Interviewer: The starting design is an antibody Fv against rabbit gastrotropin.

The target sequence: AFTGKFEMESEKNYDEFMKLLGLPSDVVEKSRNIKIVTEIKQDGQDFTWSHHYSGGQIMTNKFTIGKESEIQTFGGKKFKAVVNMEGGKVVANFPNYQHTSEIKGDKLVEVSSIGGVTYERVSKRLA

The starting design: VH: QVQLQESGPGLVKPSQTLSLTCSFSGFSFTYLVIEIGWIRQPSGKGLEWLAYIDSEDEKEYNPSLKSRLTISKDTSKNQVSLKITSVTAADTAVYFCARMFFNLAGYWGQGTLVTVSS VL: DIQMTQSTSSLSASVGDRVTITCRASQRVNFLLAWYQQKPGKAVKLLIYYLFFRLSGVPSRFSGSGSGTDYTLTISSLQQEDFATYFCQQHFDLPLTFGQGTKLEIK

Folding the sequences together gives this model.
Amino acid sequence: AFTGKFEMESEKNYDEFMKLLGLPSDVVEKSRNIKIVTEIKQDGQDFTWSHHYSGGQIMTNKFTIGKESEIQTFGGKKFKAVVNMEGGKVVANFPNYQHTSEIKGDKLVEVSSIGGVTYERVSKRLA
Amino acid sequence: QVQLQESGPGLVKPSQTLSLTCSFSGFSFTYLVIEIGWIRQPSGKGLEWLAYIDSEDEKEYNPSLKSRLTISKDTSKNQVSLKITSVTAADTAVYFCARMFFNLAGYWGQGTLVTVSS
Amino acid sequence: DIQMTQSTSSLSASVGDRVTITCRASQRVNFLLAWYQQKPGKAVKLLIYYLFFRLSGVPSRFSGSGSGTDYTLTISSLQQEDFATYFCQQHFDLPLTFGQGTKLEIK
């Protein structure tokens, strides 16, 4: 279901979401120009989830649904979370932050939420 | 503009508690990915990260020093404090506070020298 | 803990030289490697993060690179103001750790 490669094609609320984080303005602007290819390998409850950034950086996370895993973000910080499957969505809850991912048709839809502000990324399937 | 300034006692006797204060301005300490941290440098030596604290009072400490360190904040005064208990001569260093993001020290204070001597 | 080693404690160079400063990590830190500049009487300055990214205001003569556990800072044409001590830092895992520093001196 989630296995595939997905190329980012659109996003919503980038500016509002990034301002909430408080990053230096040049970091925000450099991040805007980064294109992401998401590669997912799903084997039952086991996921390998890799982000390939246009600057050549790759961030890979492995987790099992229902079990605590260590997740490393692009910023380098690591968090422990239990990633769950809820109604066909992969859901990760962190302090003050929620991430969900789902397949809608041939697209990967990712939603990040902090304090009622949401950011959405839509990626088209490549393979 | 982002500014950070350290203040401390200058001289501390062995076995006492070292108290440091970082006063900052030019940014809001309400953002979720911003921390204030402490880094020290013994004379002629490298840099050692000590701790950081974020706006939600989440804290991280260097485990080699964790039993002696306490970091805290006073948001009404735009201050972050660090205490180091049971100091020895090995704690003699220049102490820097820094505004951190993504485990990086993006803006540094000028540093304050603390000497531990009898 | 991830140990960061800068095996060269000082380098002598002339204005206009191409200079490389090396840093070795005890394990791979992916792209999460940064470089800082320290001058006497001045605040420490973040130059490069994410291995390649220059912070705003950092001259283009500064660049970072890495392969395996070996990372380098390159200054392509050394300027008078570049004489300073340079530290690498991994921002991959806690505790955050720095190299011992490399002092770049005028020849």
């Amino acid at each position: 279901a989630f296995t595939g490669k997905f190329e980012m094609e659109s996003e919503k609320n980038y500016d509002e979401f990034m301002k909430l984080l408080g990053l230096p303005s040049d970091v925000v602007e450099k991040s805007r120009n980064i294109k992401i290819v998401t590669e997912i390998k799903q084997d039952g409850q086991d996921f390998t989830w890799s982000h390939h950034y246009s600057g050549g950086q790759i961030m890979t996370n492995k987790f099992t649904i229902g079990k605590e895993s260590e997740i490393q973000t692009f910023g380098g910080k690591k968090f422990k979370a239990v990633v769950n499957m809820e109604g066909g969505k992969v859901v990760a809850n962190f302090p003050n932050y929620q991430h969900t991912s789902e397949i809608k048709g041939d697209k990967l839809v990712e939603v990040s939420s902090i304090g009622g502000v949401t950011y959405e990324r839509v990626s088209k399937r490549l393979a | 503009q982002v500014q950070l300034q350290e203040s401390g006692p200058g001289l501390v006797k062995p076995s006492q508690t070292l108290s440091l204060t970082c006063s900052f301005s030019g940014f809001s300490f309400t953002y979720l990915v911003i921390e204030i941290g402490w880094i020290r440098q013994p004379s002629g030596k490298g840099l050692e990260w000590l701790a950081y604290i974020d706006s939600e009072d989440e804290k991280e400490y260097n485990p080699s020093l964790k039993s002696r360190l306490t970091i805290s904040k006073d948001t009404s005064k735009n201050q972050v404090s660090l205490k180091i208990t049971s100091v020895t001569a090995a704690d003699t260093a220049v102490y820097f506070c820094a505004r951190m993001f993504f485990n990086l020290a993006g803006y540094w204070g000028q540093g304050t020298l603390v000497t531990v001597s009898s | 803990d991830i140990q960061m080693t800068q095996s060269t404690s000082s380098l002598s160079a002339s204005v206009g030289d191409r200079v490389t400063i090396t840093c070795r990590a005890s394990q791979r830190v992916n792209f999460l490697l940064a470089w800082y500049q320290q001058k006497p009487g001045k605040a420490v300055k973040l130059l490069i993060y994410y291995l390649f990214f220059r912070l705003s205001g950092v001259p283009s003569r500064f660049s970072g690179s890495g392969s395996g556990t070996d990372y380098t800072l390159t200054i392509s044409s050394l300027q008078q103001e570049d004489f300073a001590t340079y530290f690498c830092q991994q921002h991959f895992d806690l505790p955050l750790t720095f190299g011992q520093g490399t002092k770049l001196e005028i020849k």

How does it sit?

Designer: Every structure and outcome here is a computed prediction, with nothing measured. H: and L: mark the binder's heavy and light chains, unprefixed residues are the target's, and numbering runs sequentially along each chain.

CDR-H1 lies against L21, G22 and L23, where a target helix runs into a loop. From CDR-H3, H:F101 covers P24 and V27, while H:F102 reaches L23 and G75. L:F31 and L:Y50 meet F74, and salt bridges join H:E35 to K77 and L:D93 to K78.

Interviewer: In the first round, does H:V33A weaken the interaction with the target?

Designer: No, the predicted interaction tightens. Alanine keeps valine's backbone hydrogen bond to L21 and its contacts with L21 and L23, while neighbouring H:L32 gains a backbone bond to L20. The smaller side chain may let CDR-H1 settle against the helix end. This becomes the working design.

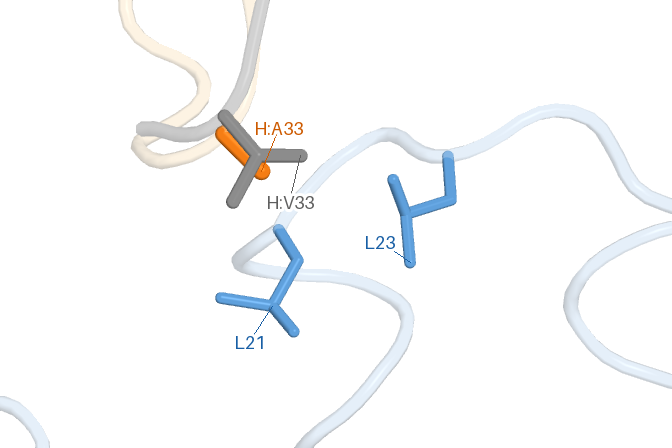
H:V33A beside L21 and L23, with the old side chain gray, the new one orange and target residues blue. Here and below, any dashes link polar atoms that lie close in one sampled model; only those that persist from model to model count as bonds in the text.

Interviewer: Do H:Y31K, H:E56L and L:F53N together reduce affinity?

Designer: No, they raise predicted affinity. H:Y31 rested on L21 and G22; lysine keeps G22 and hydrogen-bonds to the backbone of K19. In CDR-H2, H:L56 touches N96 as the glutamate did. In CDR-L2, L:F53 lay against K30 and I34, whereas asparagine only grazes K30 and Q57. No single edit can take the credit, and all three carry forward.

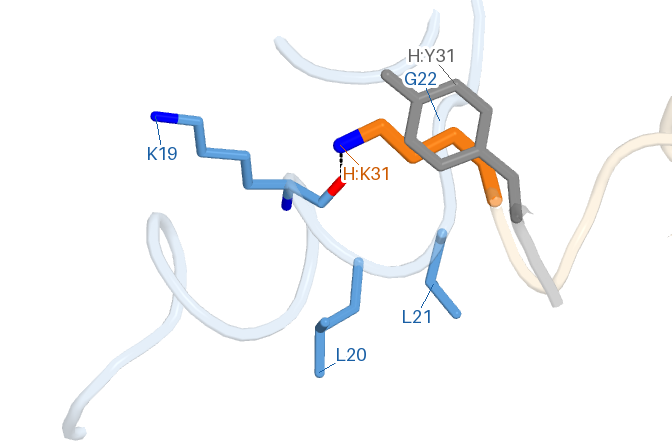
H:Y31K with the target's K19, L20, L21 and G22.

Interviewer: What would L:L32T with L:S56R do to target engagement?

Designer: Probably much weaker engagement. In CDR-L1, leucine sat against G76, but the shorter, polar threonine just brushes F74. L:R56 retains serine's backbone bond and contact with D26. Elsewhere, H:L32 loses its bond to L20, although H:D54 gains a salt bridge to K77. Lost cover over G76 may matter, but the edits aren't separated. Neither is kept.

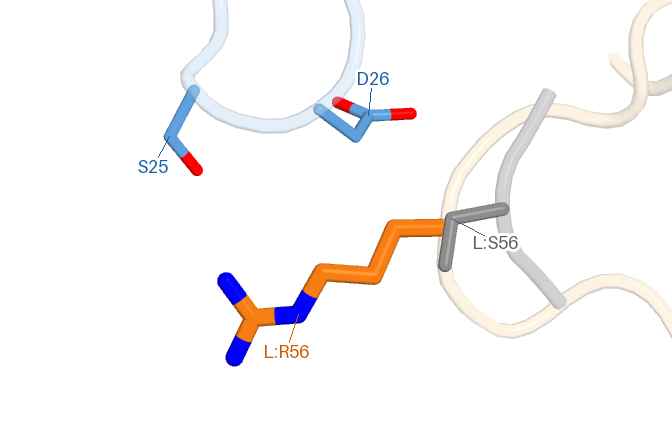
L:S56R beside the target's S25 and D26.

Interviewer: Does L:L55F weaken binding?

Designer: No, predicted binding looks unaffected. This CDR-L2 leucine hardly reached D26 and V27, while phenylalanine rests on P24 and D26. Other contacts come and go, with L:Y49 losing V27, so gains and losses may cancel. The working design keeps leucine.

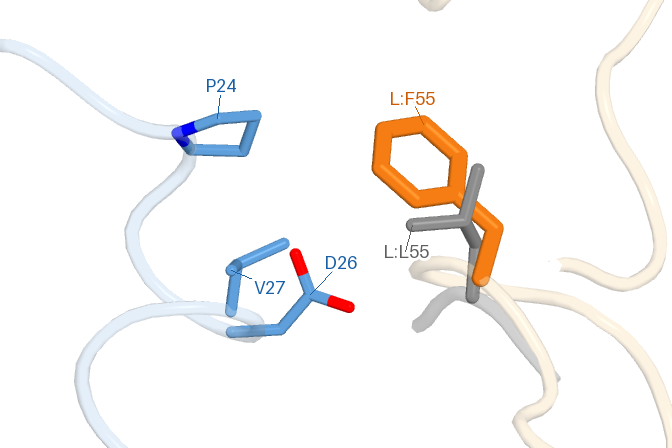
L:L55F near the target's P24, D26 and V27.

Interviewer: Do H:F29L and L:F52N weaken the interaction?

Designer: No, the modelled interaction is essentially unchanged. Neither residue at H:29 in CDR-H1 holds a steady target contact, and L:52 in CDR-L2 only skims the surface near Q57 either way. Both seem peripheral here, although L:F31 loses touch with F74. Neither edit carries forward.

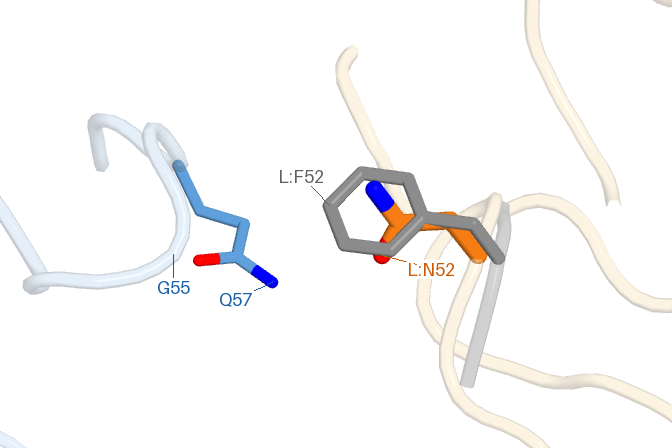
L:F52N near the target's G55 and Q57.

Interviewer: Do H:N103Q and L:F92H reduce affinity?

Designer: No, computed affinity rises. In CDR-H3, glutamine lies against K77 as asparagine did, and H:E35 and H:Y52 now press against that lysine too. In CDR-L3, histidine gives up phenylalanine's packing on Q72 and K78, keeps the backbone bond to Q72 and adds one to K78. L:H91 also gains a hydrogen bond to the G75 backbone. Both edits join the working design, though this round cannot divide the credit.

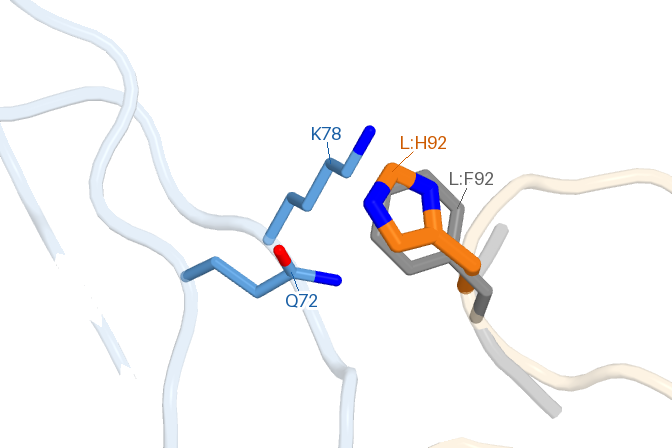
L:F92H with the target's Q72 and K78.

Interviewer: What does reversing just one, with L:H92F, mean for engagement?

Designer: Probably no change. Phenylalanine retains both backbone bonds and adds contact with Q72. The choice of ring seems unimportant, which points to H:Q103 as the source of the previous gain. Histidine stays.

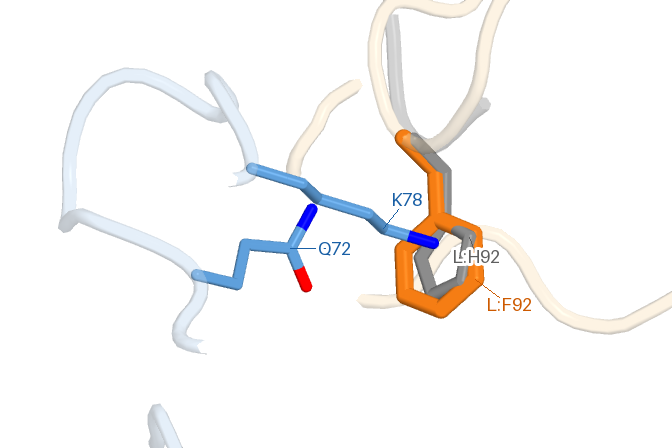
L:H92F with the target's Q72 and K78.

Interviewer: Do H:I34W and H:E35D weaken binding?

Designer: Yes, they are predicted to. Isoleucine sat against G22, which tryptophan scarcely meets, and aspartate loses glutamate's salt bridge and packing with K77. Nearby, H:K31 and H:L32 lose their hydrogen bonds to K19 and L20. Aspartate may be too short despite its charge, and tryptophan may push CDR-H1 out of place. Both are dropped.

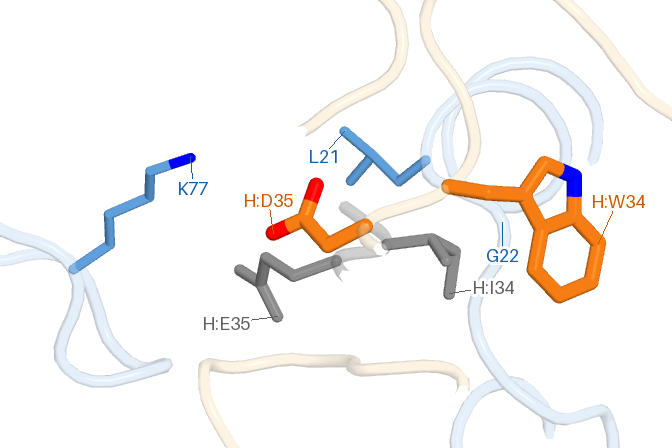
H:I34W and H:E35D with the target's L21, G22 and K77.

Interviewer: Do H:Q103S and L:H92D weaken the interaction?

Designer: Yes, the predicted interaction weakens slightly. Serine hardly reaches K77, where glutamine lay alongside it, and H:E35 also stops packing there. L:D92 keeps both backbone bonds and adds a hydrogen bond to Q72. A looser enclosure of K77 is a plausible cause, though either edit could contribute. The working design stands.

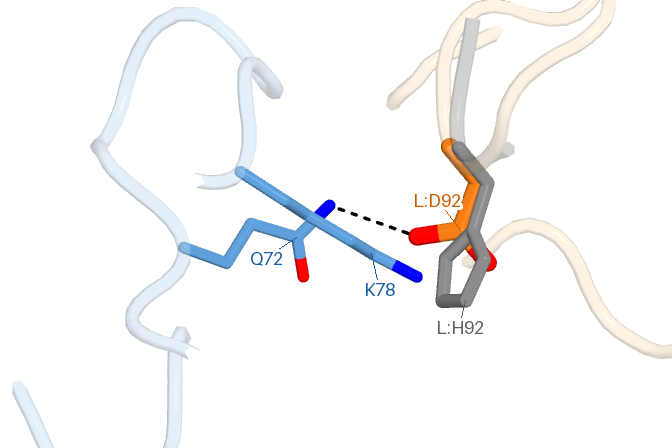
L:H92D beside the target's Q72 and K78.

Interviewer: Do H:Q103N and L:L55F reduce affinity?

Designer: Yes, they reduce predicted affinity. Asparagine only skims G76 and K77, and both H:E35 and H:Y52 lose their packing against the lysine. L:F55 gains contact with P24. Since L:L55F was neutral on an earlier working design, the shortened H:103 is the likelier cause. Neither is kept.

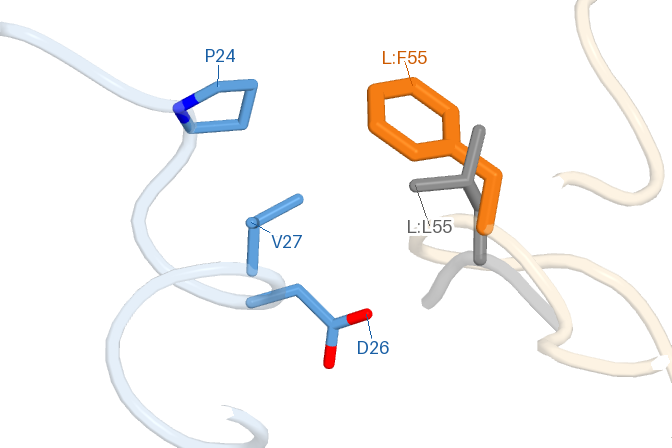
L:L55F beside the target's P24, D26 and V27.

Interviewer: Predict the consequence of H:K31G for engagement.

Designer: Probably no change in engagement. Glycine gives up the hydrogen bond to K19 and most of the contact with L20 and G22, while H:L32 picks up packing on L20. That may compensate, or the lysine may simply contribute little. The working design retains H:K31.

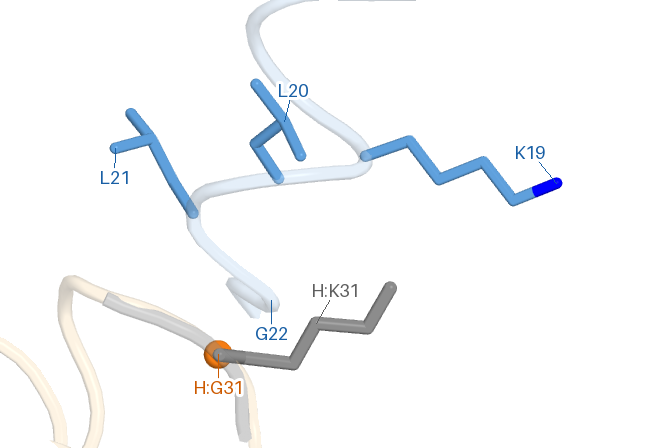
H:K31G with the target's K19, L20, L21 and G22.

Interviewer: Does L:Y50F weaken binding?

Designer: No, it slightly strengthens predicted binding. Removing the hydroxyl from this CDR-L2 ring costs a hydrogen bond to the F74 backbone, while the ring still lies against F74 and G75. The contacts don't explain the gain; perhaps that bond didn't repay the cost of taking a hydroxyl out of water. L:F50 enters the working design.

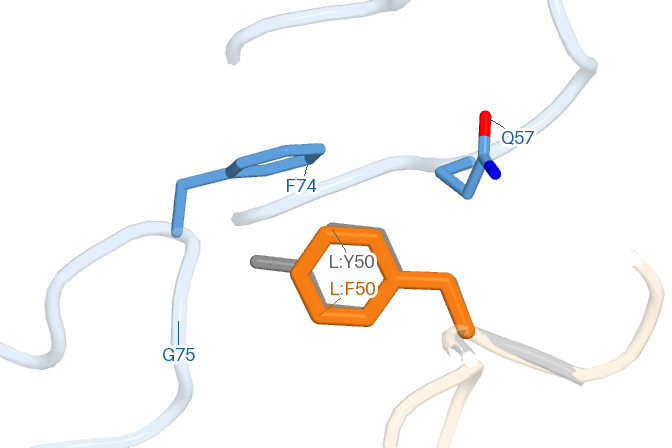
L:Y50F with the target's Q57, F74 and G75.

Interviewer: Do H:K31Y, H:A33W and L:H91L weaken the interaction?

Designer: Yes, the modelled interaction weakens greatly. Tyrosine trades the K19 hydrogen bond for contact with L21. Tryptophan reaches Y97 and I114 but loses alanine's backbone bond to L21 and its contact with L23, and H:L32 loses its own bond to L21. In CDR-L3, leucine cannot make histidine's side-chain hydrogen bond to the G75 backbone. Disrupting bonds to the target's backbone in two regions could explain the drop, but no edit is isolated. None carries forward.

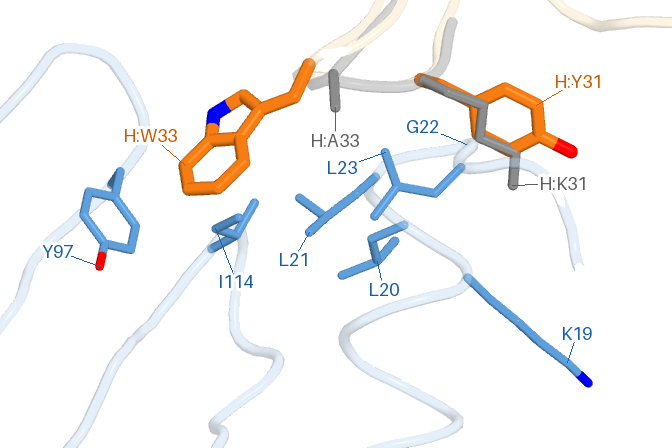
H:K31Y and H:A33W with the target's K19 through L23, Y97 and I114.

Interviewer: Does L:H92D alone reduce affinity?

Designer: No, it leaves predicted affinity about where it was. The backbone bonds to Q72 and K78 persist, and aspartate adds a hydrogen bond to Q72, while H:E35 loses packing on K77. This suggests that H:Q103S caused the slight loss when the two were paired. L:H92 stays.

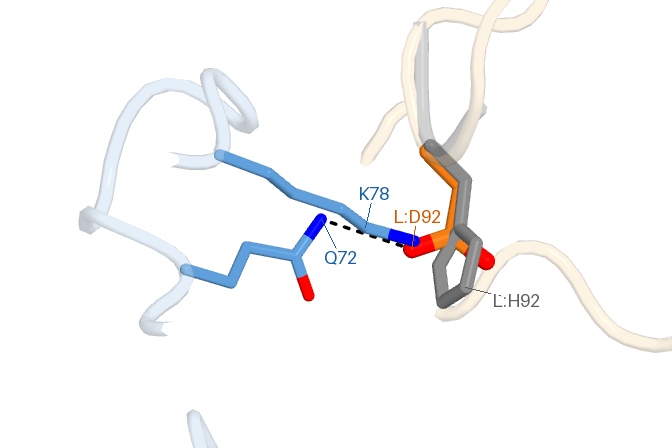
L:H92D with the target's Q72 and K78.

Interviewer: What would H:Q103N alone do to engagement?

Designer: Probably weaker engagement. Asparagine has the same amide on a side chain one carbon shorter, and contact with K77 becomes marginal. H:E35 and H:Y52 stop packing there, and L:H91 loses its bond to G75. Those contacts arrived in the round that introduced glutamine, so its reach appears to support this whole patch. H:Q103 stays.

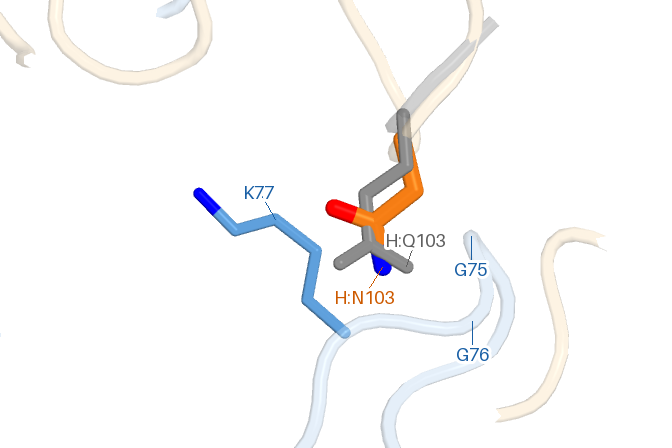
H:Q103N with the target's G75, G76 and K77.

Interviewer: Which design ranks best overall?

Designer: The one carrying H:Y31K, H:V33A, H:E56L, H:N103Q, L:Y50F, L:F53N and L:F92H. It is predicted to bind far better than the start, and its interface is modelled with confidence.

Its sequence: VH: QVQLQESGPGLVKPSQTLSLTCSFSGFSFTKLAIEIGWIRQPSGKGLEWLAYIDSLDEKEYNPSLKSRLTISKDTSKNQVSLKITSVTAADTAVYFCARMFFQLAGYWGQGTLVTVSS VL: DIQMTQSTSSLSASVGDRVTITCRASQRVNFLLAWYQQKPGKAVKLLIYFLFNRLSGVPSRFSGSGSGTDYTLTISSLQQEDFATYFCQQHHDLPLTFGQGTKLEIK

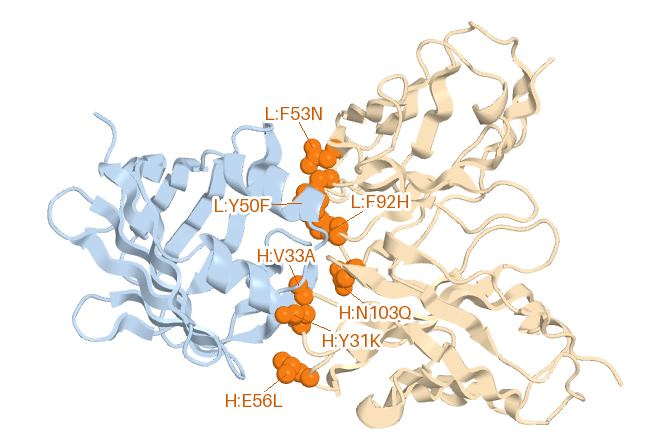
The whole final complex, with the target pale blue, the binder pale orange and side chains that differ from the start as orange spheres.

Interviewer: What does this target want from a binder?

Designer: The predictions favor a close fit against its backbone. At L20 and L21, that means backbone bonds from H:32 and H:33, with a small alanine at H:33. Around K77 they favor reach: glutamine at H:103 and probably glutamate at H:35, supported by H:Y52 and H:D54. Along F74 to G76, they slightly prefer phenylalanine to tyrosine at L:50, and appear to favor leucine at L:32 and a hydrogen-bonding histidine at L:91. The rings of H:F101, H:F102 and L:F31 and the L:D93 salt bridge also line the interface, though no edit tests them.

The predictions disfavor shortening H:103. Tryptophan at H:33 or H:34, aspartate at H:35, threonine at L:32 and leucine at L:91 also look worth avoiding, though each appears only in combination. There is more freedom at H:31, L:55 and especially L:92, where the backbone seems to do the work.